# Antibody Fv variants against protein phosphatase 1 regulatory subunit 7

The target is protein phosphatase 1 regulatory subunit 7 from Digenea, possibly a single domain of it.

Target sequence: MGNLDNLTNLTILSIQGNRLTKIDGLTSLVNLEQLYLSENGITEIEGLETLSKLQILDLAYNFISQIQNMSNLENLEEFWCNDNKISDWEQLEKLSVLKKLRTLYMERNPIYFLSTDRTKHDSNYRRKILLALPNLQQLDANLTGVGI

Starting Fv, with the heavy chain (HC) and light chain (LC) each numbered sequentially: VH: DVQLQESGPSLVKPSQTLSLTCSVTGDSISRRSWSWIRKFPGNRLEYMGYVNHLGKAFYNPSLKSRISITRDTSKNQYYLDLNSVTTEDTATYYCANLGRGYWGQGTLVTVSA VL: DIVLTQSPATLSVTPGNSVSLSCRASQSVMNLLHWYQQKSHESPRLLIKAASDLESGIPSRFSGSGSGTDFTLSINSVETEDFGMYFCQQSILTNRTFGGGTKLEIK

A model of the two together, with the target as the first chain:
Amino acid sequence: MGNLDNLTNLTILSIQGNRLTKIDGLTSLVNLEQLYLSENGITEIEGLETLSKLQILDLAYNFISQIQNMSNLENLEEFWCNDNKISDWEQLEKLSVLKKLRTLYMERNPIYFLSTDRTKHDSNYRRKILLALPNLQQLDANLTGVGI
Amino acid sequence: DVQLQESGPSLVKPSQTLSLTCSVTGDSISRRSWSWIRKFPGNRLEYMGYVNHLGKAFYNPSLKSRISITRDTSKNQYYLDLNSVTTEDTATYYCANLGRGYWGQGTLVTVSA
Amino acid sequence: DIVLTQSPATLSVTPGNSVSLSCRASQSVMNLLHWYQQKSHESPRLLIKAASDLESGIPSRFSGSGSGTDFTLSINSVETEDFGMYFCQQSILTNRTFGGGTKLEIK
């Protein structure tokens, strides 16, 4: 089998639990539909600009504090960002440009808790996210009822 | 000190379901991905699949119609169900966390009439 | 699916000599290629991750090299405890396939 190594045809990439601190080297993977980057040391959402076919982005269990550099992900349906460092509610508004986004995981970020204590969750967490992203069909493990 | 332990039957009849449990101590299963791998006679390893930090499972396409991997975070256990087994499914079955290099000791399952 | 082809299938070596084991992927796996050792009646043990990163506790006589489709595990001055099976594995896809293995045996 002497086929060229054609990474540009790759539709799924998994780099889970690999101690990455930066997202780079993905520019040529223009056909990716699923990207799994959970359990790394990623601090910044970057290097995804060419991934316009991406449908699932898993960044769970990293150290991300800013939602940024995602506006070209026009086909993104699921964003898994639970257990990160998102502390500003304004970050959630940045996801509104993603017209196909229907599933969000955001639990156990600082915005999930009542202030810095982290011992009690904010009972308004779900309501606030659904106000910012009214087209979501799923938030964390729970359906929203939109699109039924 | 993380430990994984497989448990389940050592003998299963053809056409039945092979069901195994992996018990994990020393780490919580809720935030990591957990795999099943099997070793056939002749020293061949086959990756079977995993369950991720959200409880979503991903399978080897060759097993997709027959395999289920699930978890119970309250018991800190995850499971393998392999349906419609044949003698070709005779193997040593391992549970593992591949990223961390944790493996169970393995359990031999024989499929025989 | 990504097929990993290991060669040779069996490698006979006298202790003290150095060896190299080959793993070839059917398509690029970047550096997401890992090496395992499995001795008789033991579970696999991770030796090298990400093509070249030696795991903690693994002797420095083990090393890994390569990227893309061609990878090599090298053992400098083989010791008697090194005999057994060696497997490569890719993790670039969710189906994290293993190679067929190389048996390292005493000559």
């Amino acid at each position: 089998m002497g086929n060229l190594d054609n990474l540009t045809n790759l539709t799924i990439l998994s780099i889970q639990g690999n101690r990455l601190t930066k997202i780079d080297g993905l520019t040529s993977l223009v056909n990716l539909e699923q990207l799994y980057l959970s359990e790394n040391g990623i601090t910044e959402i970057e290097g995804l600009e060419t991934l316009s076919k991406l449908q699932i982005l898993d960044l769970a269990y990293n150290f991300i504090s800013q939602i940024q550099n995602m506006s070209n992900l026009e086909n993104l349906e699921e964003f898994w960002c639970n257990d990160n460092k998102i502390s500003d509610w304004e970050q959630l508004e940045k996801l509104s440009v993603l017209k196909k986004l229907r599933t969000l995981y955001m639990e156990r970020n600082p915005i999930y808790f009542l202030s810095t204590d982290r011992t009690k969750h904010d009972s308004n967490y779900r309501r606030k996210i659904l106000l910012a992203l009214p087209n979501l069909q799923q938030l964390d493990a729970n359906l929203t009822g939109v699109g039924i | 000190d993380v430990q994984l332990q497989e448990s389940g039957p050592s003998l299963v009849k053809p056409s039945q379901t092979l069901s195994l449990t992996c018990s994990v101590t020393g780490d919580s299963i809720s935030r990591r991905s957990w795999s099943w791998i099997r070793k056939f006679p002749g020293n061949r390893l086959e990756y079977m699949g995993y369950v991720n930090h959200l409880g979503k499972a991903f399978y080897n396409p060759s097993l997709k119609s027959r395999i289920s991997i699930t978890r119970d975070t309250s018991k800190n256990q995850y499971y393998l169900d392999l349906n419609s087994v044949t003698t070709e499914d005779t193997a040593t079955y391992y549970c593992a966390n591949l990223g961390r290099g944790y493996w169970g000791q393995g359990t031999l399952v024989t499929v025989s009439a | 699916d990504i097929v990993l082809t290991q060669s040779p299938a069996t490698l006979s070596v006298t202790p003290g000599n150095s060896v190299s084991l080959s793993c070839r992927a059917s398509q690029s796996v970047m550096n997401l290629l890992h090496w395992y050792q499995q001795k008789s009646h033991e579970s696999p043990r991770l030796l090298i991750k990400a093509a070249s990163d030696l795991e903690s506790g693994i002797p420095s006589r083990f090393s890994g090299s390569g990227s893309g489709t061609d990878f090599t595990l090298s053992i400098n001055s083989v010791e008697t405890e090194d005999f057994g099976m060696y497997f490569c594995q890719q993790s670039i896809l969710t189906n994290r396939t293993f190679g067929g293995g190389t048996k390292l045996e005493i000559k």

All structures and binding outcomes here are predictions from modeled interfaces, not measurements.

## 1. HC L54→M

In the starting design, the initial template, HC L54 in CDR-H2 rests against target W80 and Y105. The swap to methionine weakens predicted affinity.

Methionine reaches the same rings, but HC H53 loses target Y61, HC K56 loses target W80, and LC I92 loses its backbone hydrogen bond to target S14. These losses may outweigh gains elsewhere, including an HC R100 salt bridge to target E39.

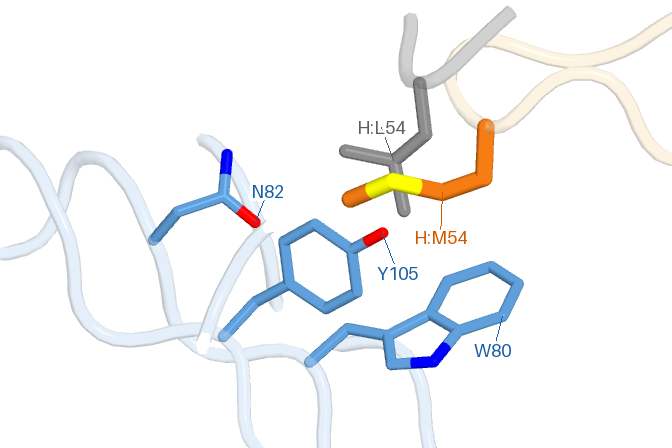
HC L54→M beside target W80, N82 and Y105, with the old side chain gray, the new one orange and target residues blue. These views use one predicted model apiece and draw its polar contacts as dashes; the text goes by what most predictions agree on, which may be fewer bonds.

## 2. HC F58→M, LC S91→N, LC L93→I

HC F58 in CDR-H2 lies against target Y36. In CDR-L3, LC S91 grazes target S14, and LC L93 skirts target L10, I12 and S14. Predicted binding is sharply down.

The mutant cannot be placed reliably on the target. Losing the aromatic pairing with target Y36 may contribute, but the swaps cannot be judged separately.

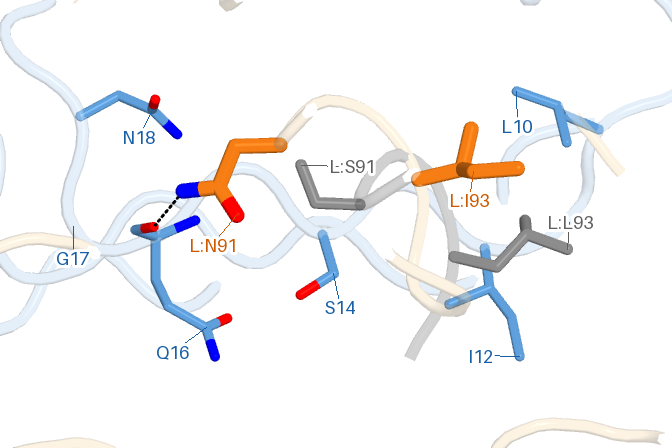
LC S91→N and L93→I with target L10, I12, S14, Q16, G17 and N18.

## 3. LC L93→Y

LC L93, in light contact with target L10, I12 and S14, now changes alone. The effect on predicted binding is strongly negative.

No dependable complex emerges. The site may be sensitive to side-chain shape despite its light contacts.

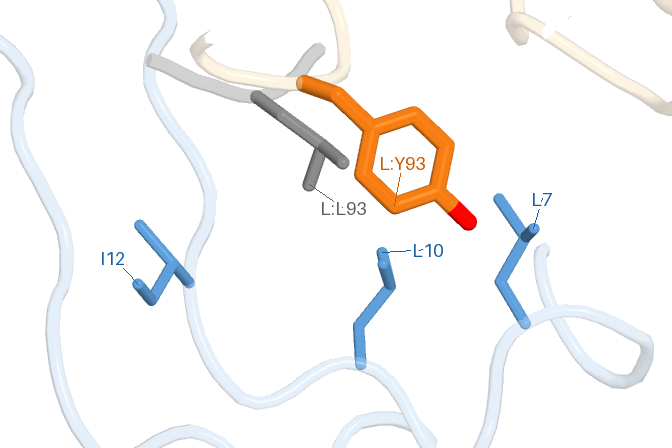
LC L93→Y with target L7, L10 and I12.

## 4. HC K56→M

HC K56 in CDR-H2 leans on target W80. The bottom line on methionine here is much poorer predicted binding.

The binding arrangement becomes uncertain. Methionine keeps a long chain but lacks the charged amine, which may matter beside an aromatic ring.

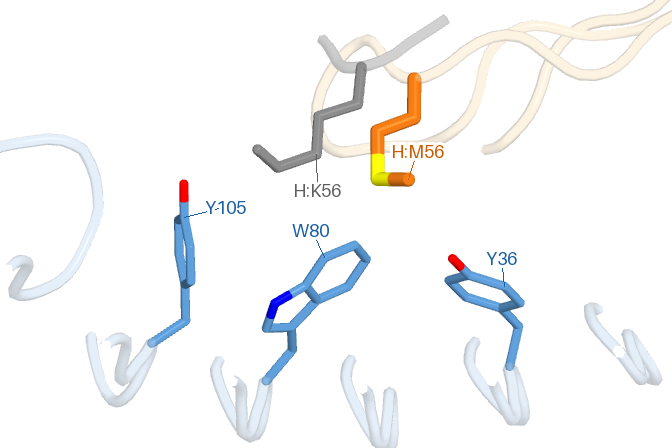
HC K56→M with target Y36, W80 and Y105.

## 5. LC Q27→W, LC S28→Y, LC R96→T

In CDR-L1, LC Q27 and S28 brush target L10 and L7, respectively. LC R96 in CDR-L3 hydrogen-bonds to target S14 and Q16. Together, the swaps greatly weaken predicted affinity.

Modeling yields no trustworthy placement. The added rings could crowd the interface edge, or threonine could be too short to replace arginine's bonds.

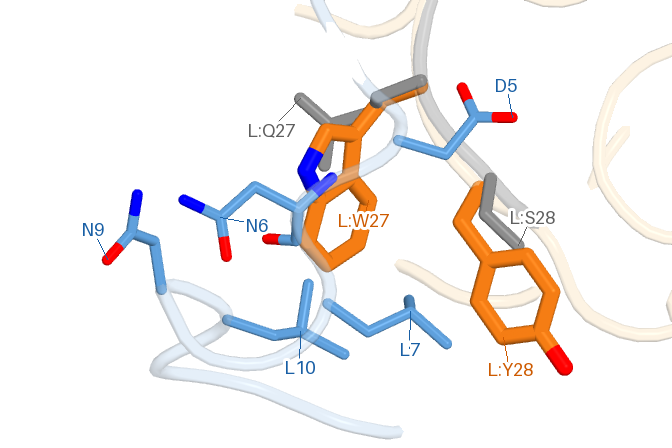
LC Q27→W and S28→Y, overlaid on the template's pose, with target D5, N6, L7, N9 and L10.

## 6. LC R96→K

LC R96, the hydrogen-bond partner of target S14 and Q16, becomes lysine. Predicted binding is up, and this mutant becomes the template.

Lysine bonds to target S14 but not Q16, and LC L32 slips away from target I15. Meanwhile, HC R31 and R100 gain salt bridges to target E39. The slimmer cation may let the HC settle closer to that carboxylate.

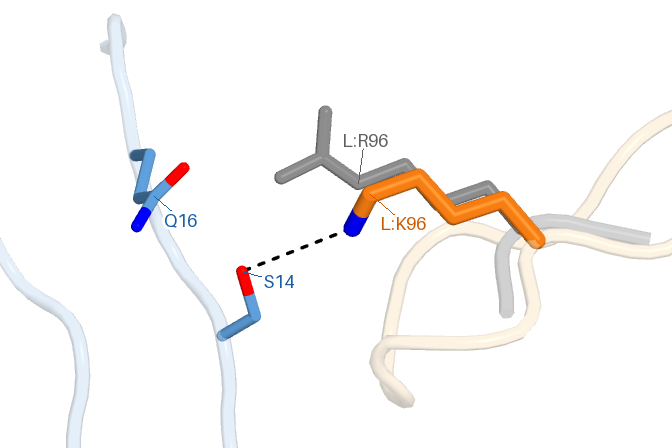
LC R96→K with target S14 and Q16.

## 7. HC K56→I, LC T94→V, LC K96→H

HC K56 contacts target W80, LC T94 in CDR-L3 meets target Y36, and LC K96 bonds to target S14. The combined effect on predicted binding is strongly negative.

Isoleucine retains target W80, but valine leaves target Y36 and histidine only brushes target S14. The HC R31 salt bridge also disappears, although LC E55 gains one with target R19. Removing polar groups and positive charge plausibly hurts, though no swap is isolated.

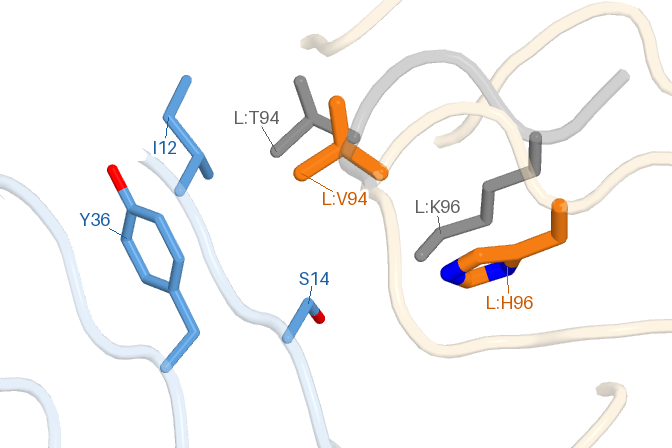
LC T94→V and K96→H with target I12, S14 and Y36.

## 8. HC R32→K

HC R32 in CDR-H1 presses against target E39 and forms a salt bridge with it. The result with lysine is poorer predicted binding.

Lysine hardly reaches target E39, and HC R31 loses its bridge too. Charge alone seems insufficient here; arginine's reach and broad guanidinium group probably matter.

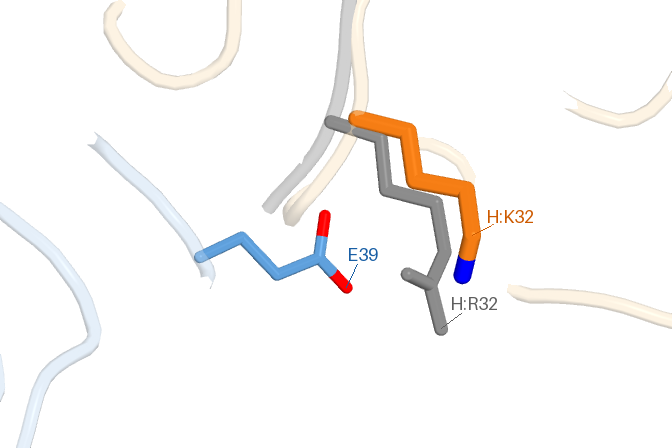
HC R32→K with target E39.

## 9. LC M30→W

LC M30 in CDR-L1 sits against target L7. Tryptophan here weakens predicted affinity.

The indole contacts target L7, L13, L26 and L29, but the Fv shifts and HC R31 loses its bridge to target E39. The extra hydrophobic contact apparently comes at the expense of the overall fit.

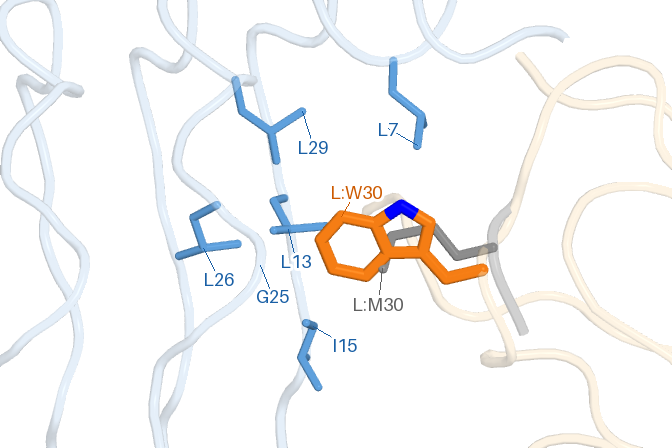
LC M30→W with target L7, L13, I15, G25, L26 and L29.

## 10. LC L32→I

LC L32 in CDR-L1 makes only glancing contact with target L13, S14 and I15. With isoleucine, predicted binding is up, and the swap joins LC K96 in the template.

Isoleucine nestles against target I15, while HC Y50 gains hydrogen bonds to target S14 and Q16. The improved fit seems to outweigh losing the HC R31 salt bridge, the LC T94 contact with target Y36 and the LC K96 bond to target S14.

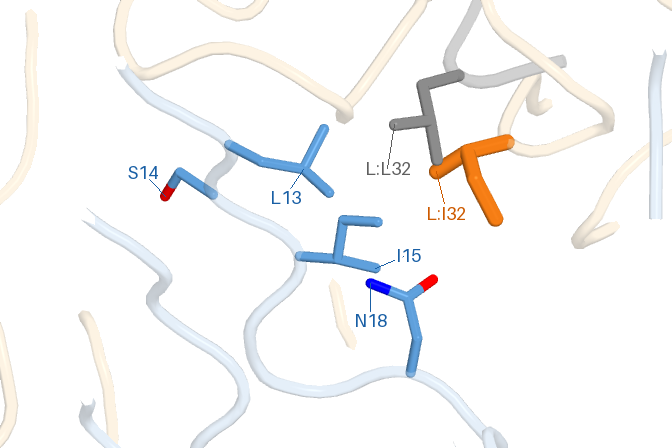
LC L32→I with target L13, S14, I15 and N18.

## 11. HC Y50→F

HC Y50 in CDR-H2 lies against target Q16 and hydrogen-bonds to it and to target S14. The effect of phenylalanine on predicted binding is strongly negative.

The ring still meets target Q16, but the bonds vanish with the hydroxyl, the likely cause. A new salt bridge from LC D53 to target R19 does not compensate.

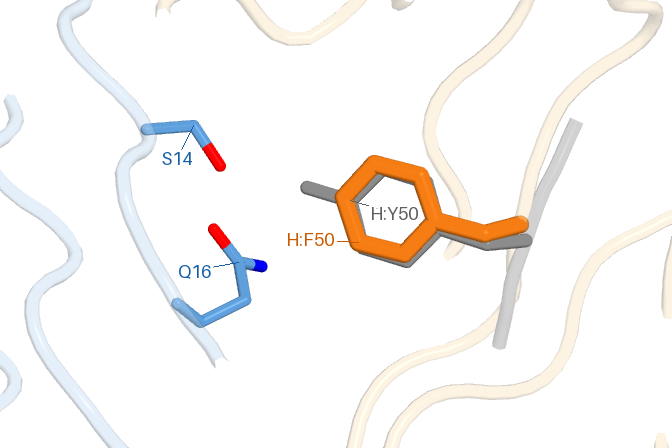
HC Y50→F with target S14 and Q16.

## 12. HC R31→M, HC L54→I, LC S91→D

HC R31 in CDR-H1 rests on target Y61, and HC L54 on target W80 and Y105. LC S91 lightly touches target S14, I15 and N18. The outcome is improved predicted binding, and all three swaps enter the template.

Methionine and isoleucine preserve the aromatic contacts, aspartate hydrogen-bonds to target N18, and LC I92 gains target I15. Since HC R31 no longer bridges to target E39 in the preceding template, its charge may be dispensable. The gain belongs to the set as a whole.

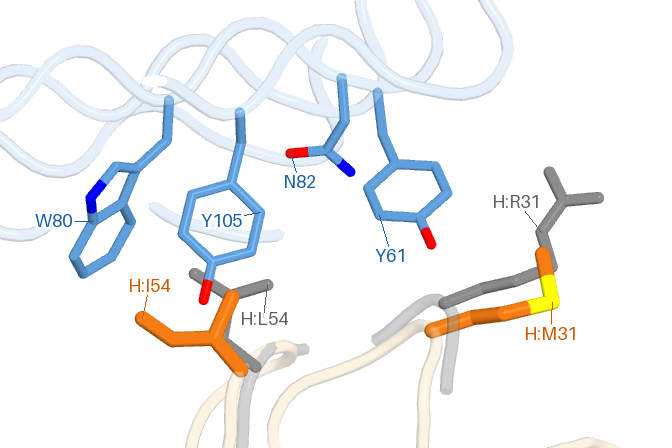
HC L54→I and R31→M with target Y61, W80, N82 and Y105.

## 13. HC M31→Y, HC Y50→W, LC D53→W

HC M31 contacts target Y61, HC Y50 bonds to target S14 and Q16, and LC D53 in CDR-L2 grazes target R19. These swaps greatly weaken predicted affinity.

HC Y31 keeps target Y61, and LC W53 remains marginal to target R19. HC W50 touches target Q16 but makes neither hydrogen bond. That echoes mutant 11 and is a likely contributor, though not isolated here.

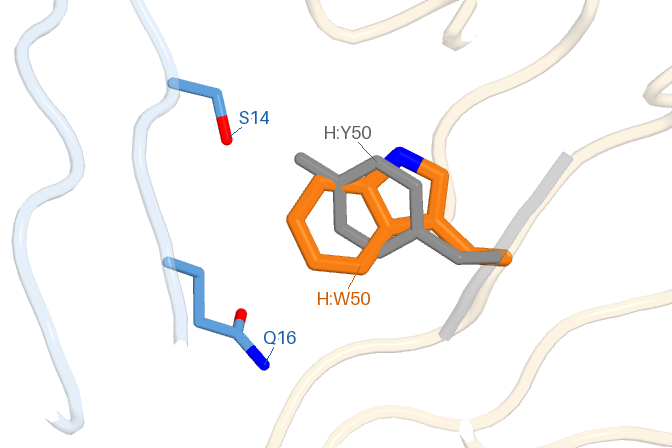
HC Y50→W with target S14 and Q16.

## 14. HC R32→T, HC I54→K, HC F58→Y

HC R32 forms a salt bridge with target E39, HC I54 meets target W80 and Y105, and HC F58 meets target Y36. Predicted binding is sharply down.

Threonine touches target E39 without a bridge, lysine stays against the aromatic pair, and tyrosine hydrogen-bonds to target Q34 and Y36. HC Y50 loses target Q16, and HC H53 trades target Y61 for W80. The missing bridge is a plausible factor, consistent with mutant 8, but the other swaps may share responsibility.

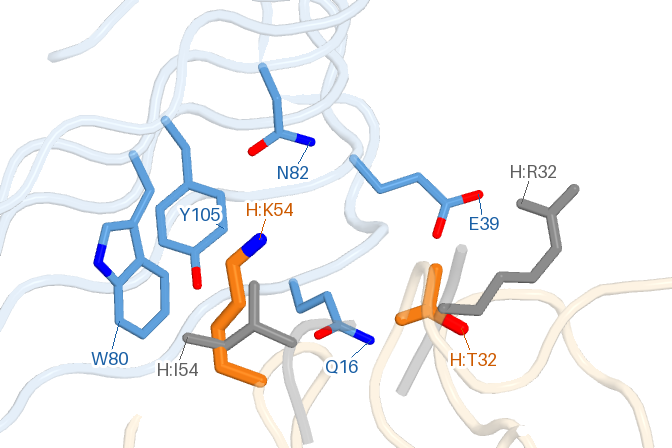
HC I54→K and R32→T with target Q16, E39, W80, N82 and Y105.

## 15. HC N52→Y

HC N52 in CDR-H2 sits just within reach of target Q16 and W80. The effect of tyrosine on predicted binding is strongly negative.

Tyrosine hydrogen-bonds to target Q16, S38 and D58 and also contacts target Y36 and W80. However, HC H53 loses target D58, and HC R100 loses its bridge to target E39. The ring probably displaces interactions worth more than those it adds.

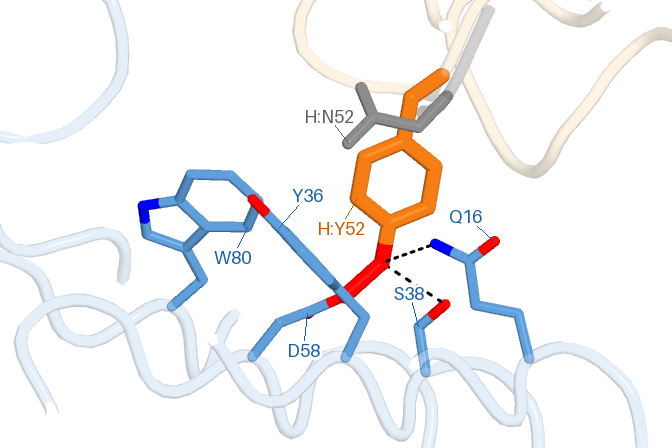
HC N52→Y with target Q16, Y36, S38, D58 and W80.

## 16. HC G99→S

HC G99 in CDR-H3 makes faint contact with target G17. Serine leaves predicted binding essentially unaffected, and the template keeps glycine.

Serine fits against target G17 and hydrogen-bonds to target E39. The contacts do not explain why this brings no benefit.

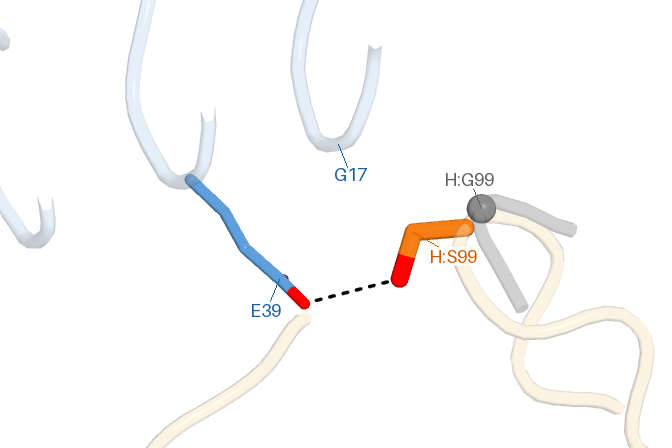
HC G99→S with target G17 and E39.

## 17. HC G99→F

The same HC glycine, bordering target G17, becomes phenylalanine. This swap weakens predicted affinity.

The ring contacts target G17 and E39, while HC Y50 no longer lies against target Q16. The site seems to accommodate a small side chain more readily than a bulky one.

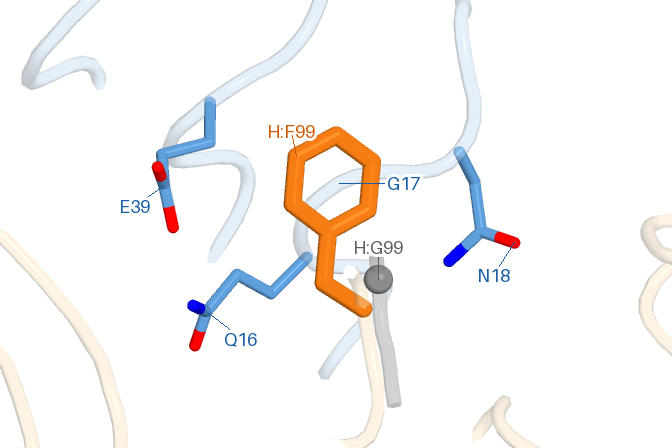
HC G99→F with target Q16, G17, N18 and E39.

## The final design and what the target favors

Mutant 12 is the best overall, with far stronger predicted binding than the starting Fv and a confidently modeled interface. It carries HC R31→M and L54→I with LC L32→I, S91→D and R96→K.

Final sequence: VH: DVQLQESGPSLVKPSQTLSLTCSVTGDSISMRSWSWIRKFPGNRLEYMGYVNHIGKAFYNPSLKSRISITRDTSKNQYYLDLNSVTTEDTATYYCANLGRGYWGQGTLVTVSA VL: DIVLTQSPATLSVTPGNSVSLSCRASQSVMNILHWYQQKSHESPRLLIKAASDLESGIPSRFSGSGSGTDFTLSINSVETEDFGMYFCQQDILTNKTFGGGTKLEIK

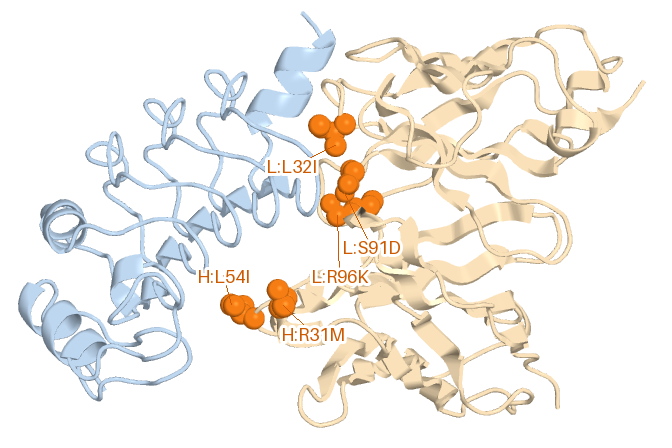
The final complex, with the target pale blue, the binder pale orange and side chains that differ from the start as orange spheres.

The predictions favor a precise polar center. Target S14 and Q16 suit the hydroxyl of HC Y50, supported by HC S33 at target Q16 and by LC I92 and K96 at the target S14 backbone. Target E39 suits arginine at HC 32, joined by HC R100. In the final model, target N18 bonds to LC H34 and D91, target R19 to LC E55, and the target G17 backbone to framework residue LC K49.

Around this center, the models favor moderately sized hydrophobic side chains: LC I32 and I92 at target I15, LC L93 at target L10, HC I54 at target W80 and Y105, and HC M31 at target Y61. HC F58 and K56 engage target Y36, while HC H53 spans target D58, A60 and Y61. Support for HC M31, HC I54 and LC D91 comes only from their combination.

The predictions disfavor removing the HC Y50 hydroxyl, shortening HC R32, replacing HC K56 with a nonpolar residue, or putting methionine at HC 54. They also disfavor large rings at HC 52, HC 99, LC 30 and LC 93, even where those rings add contacts.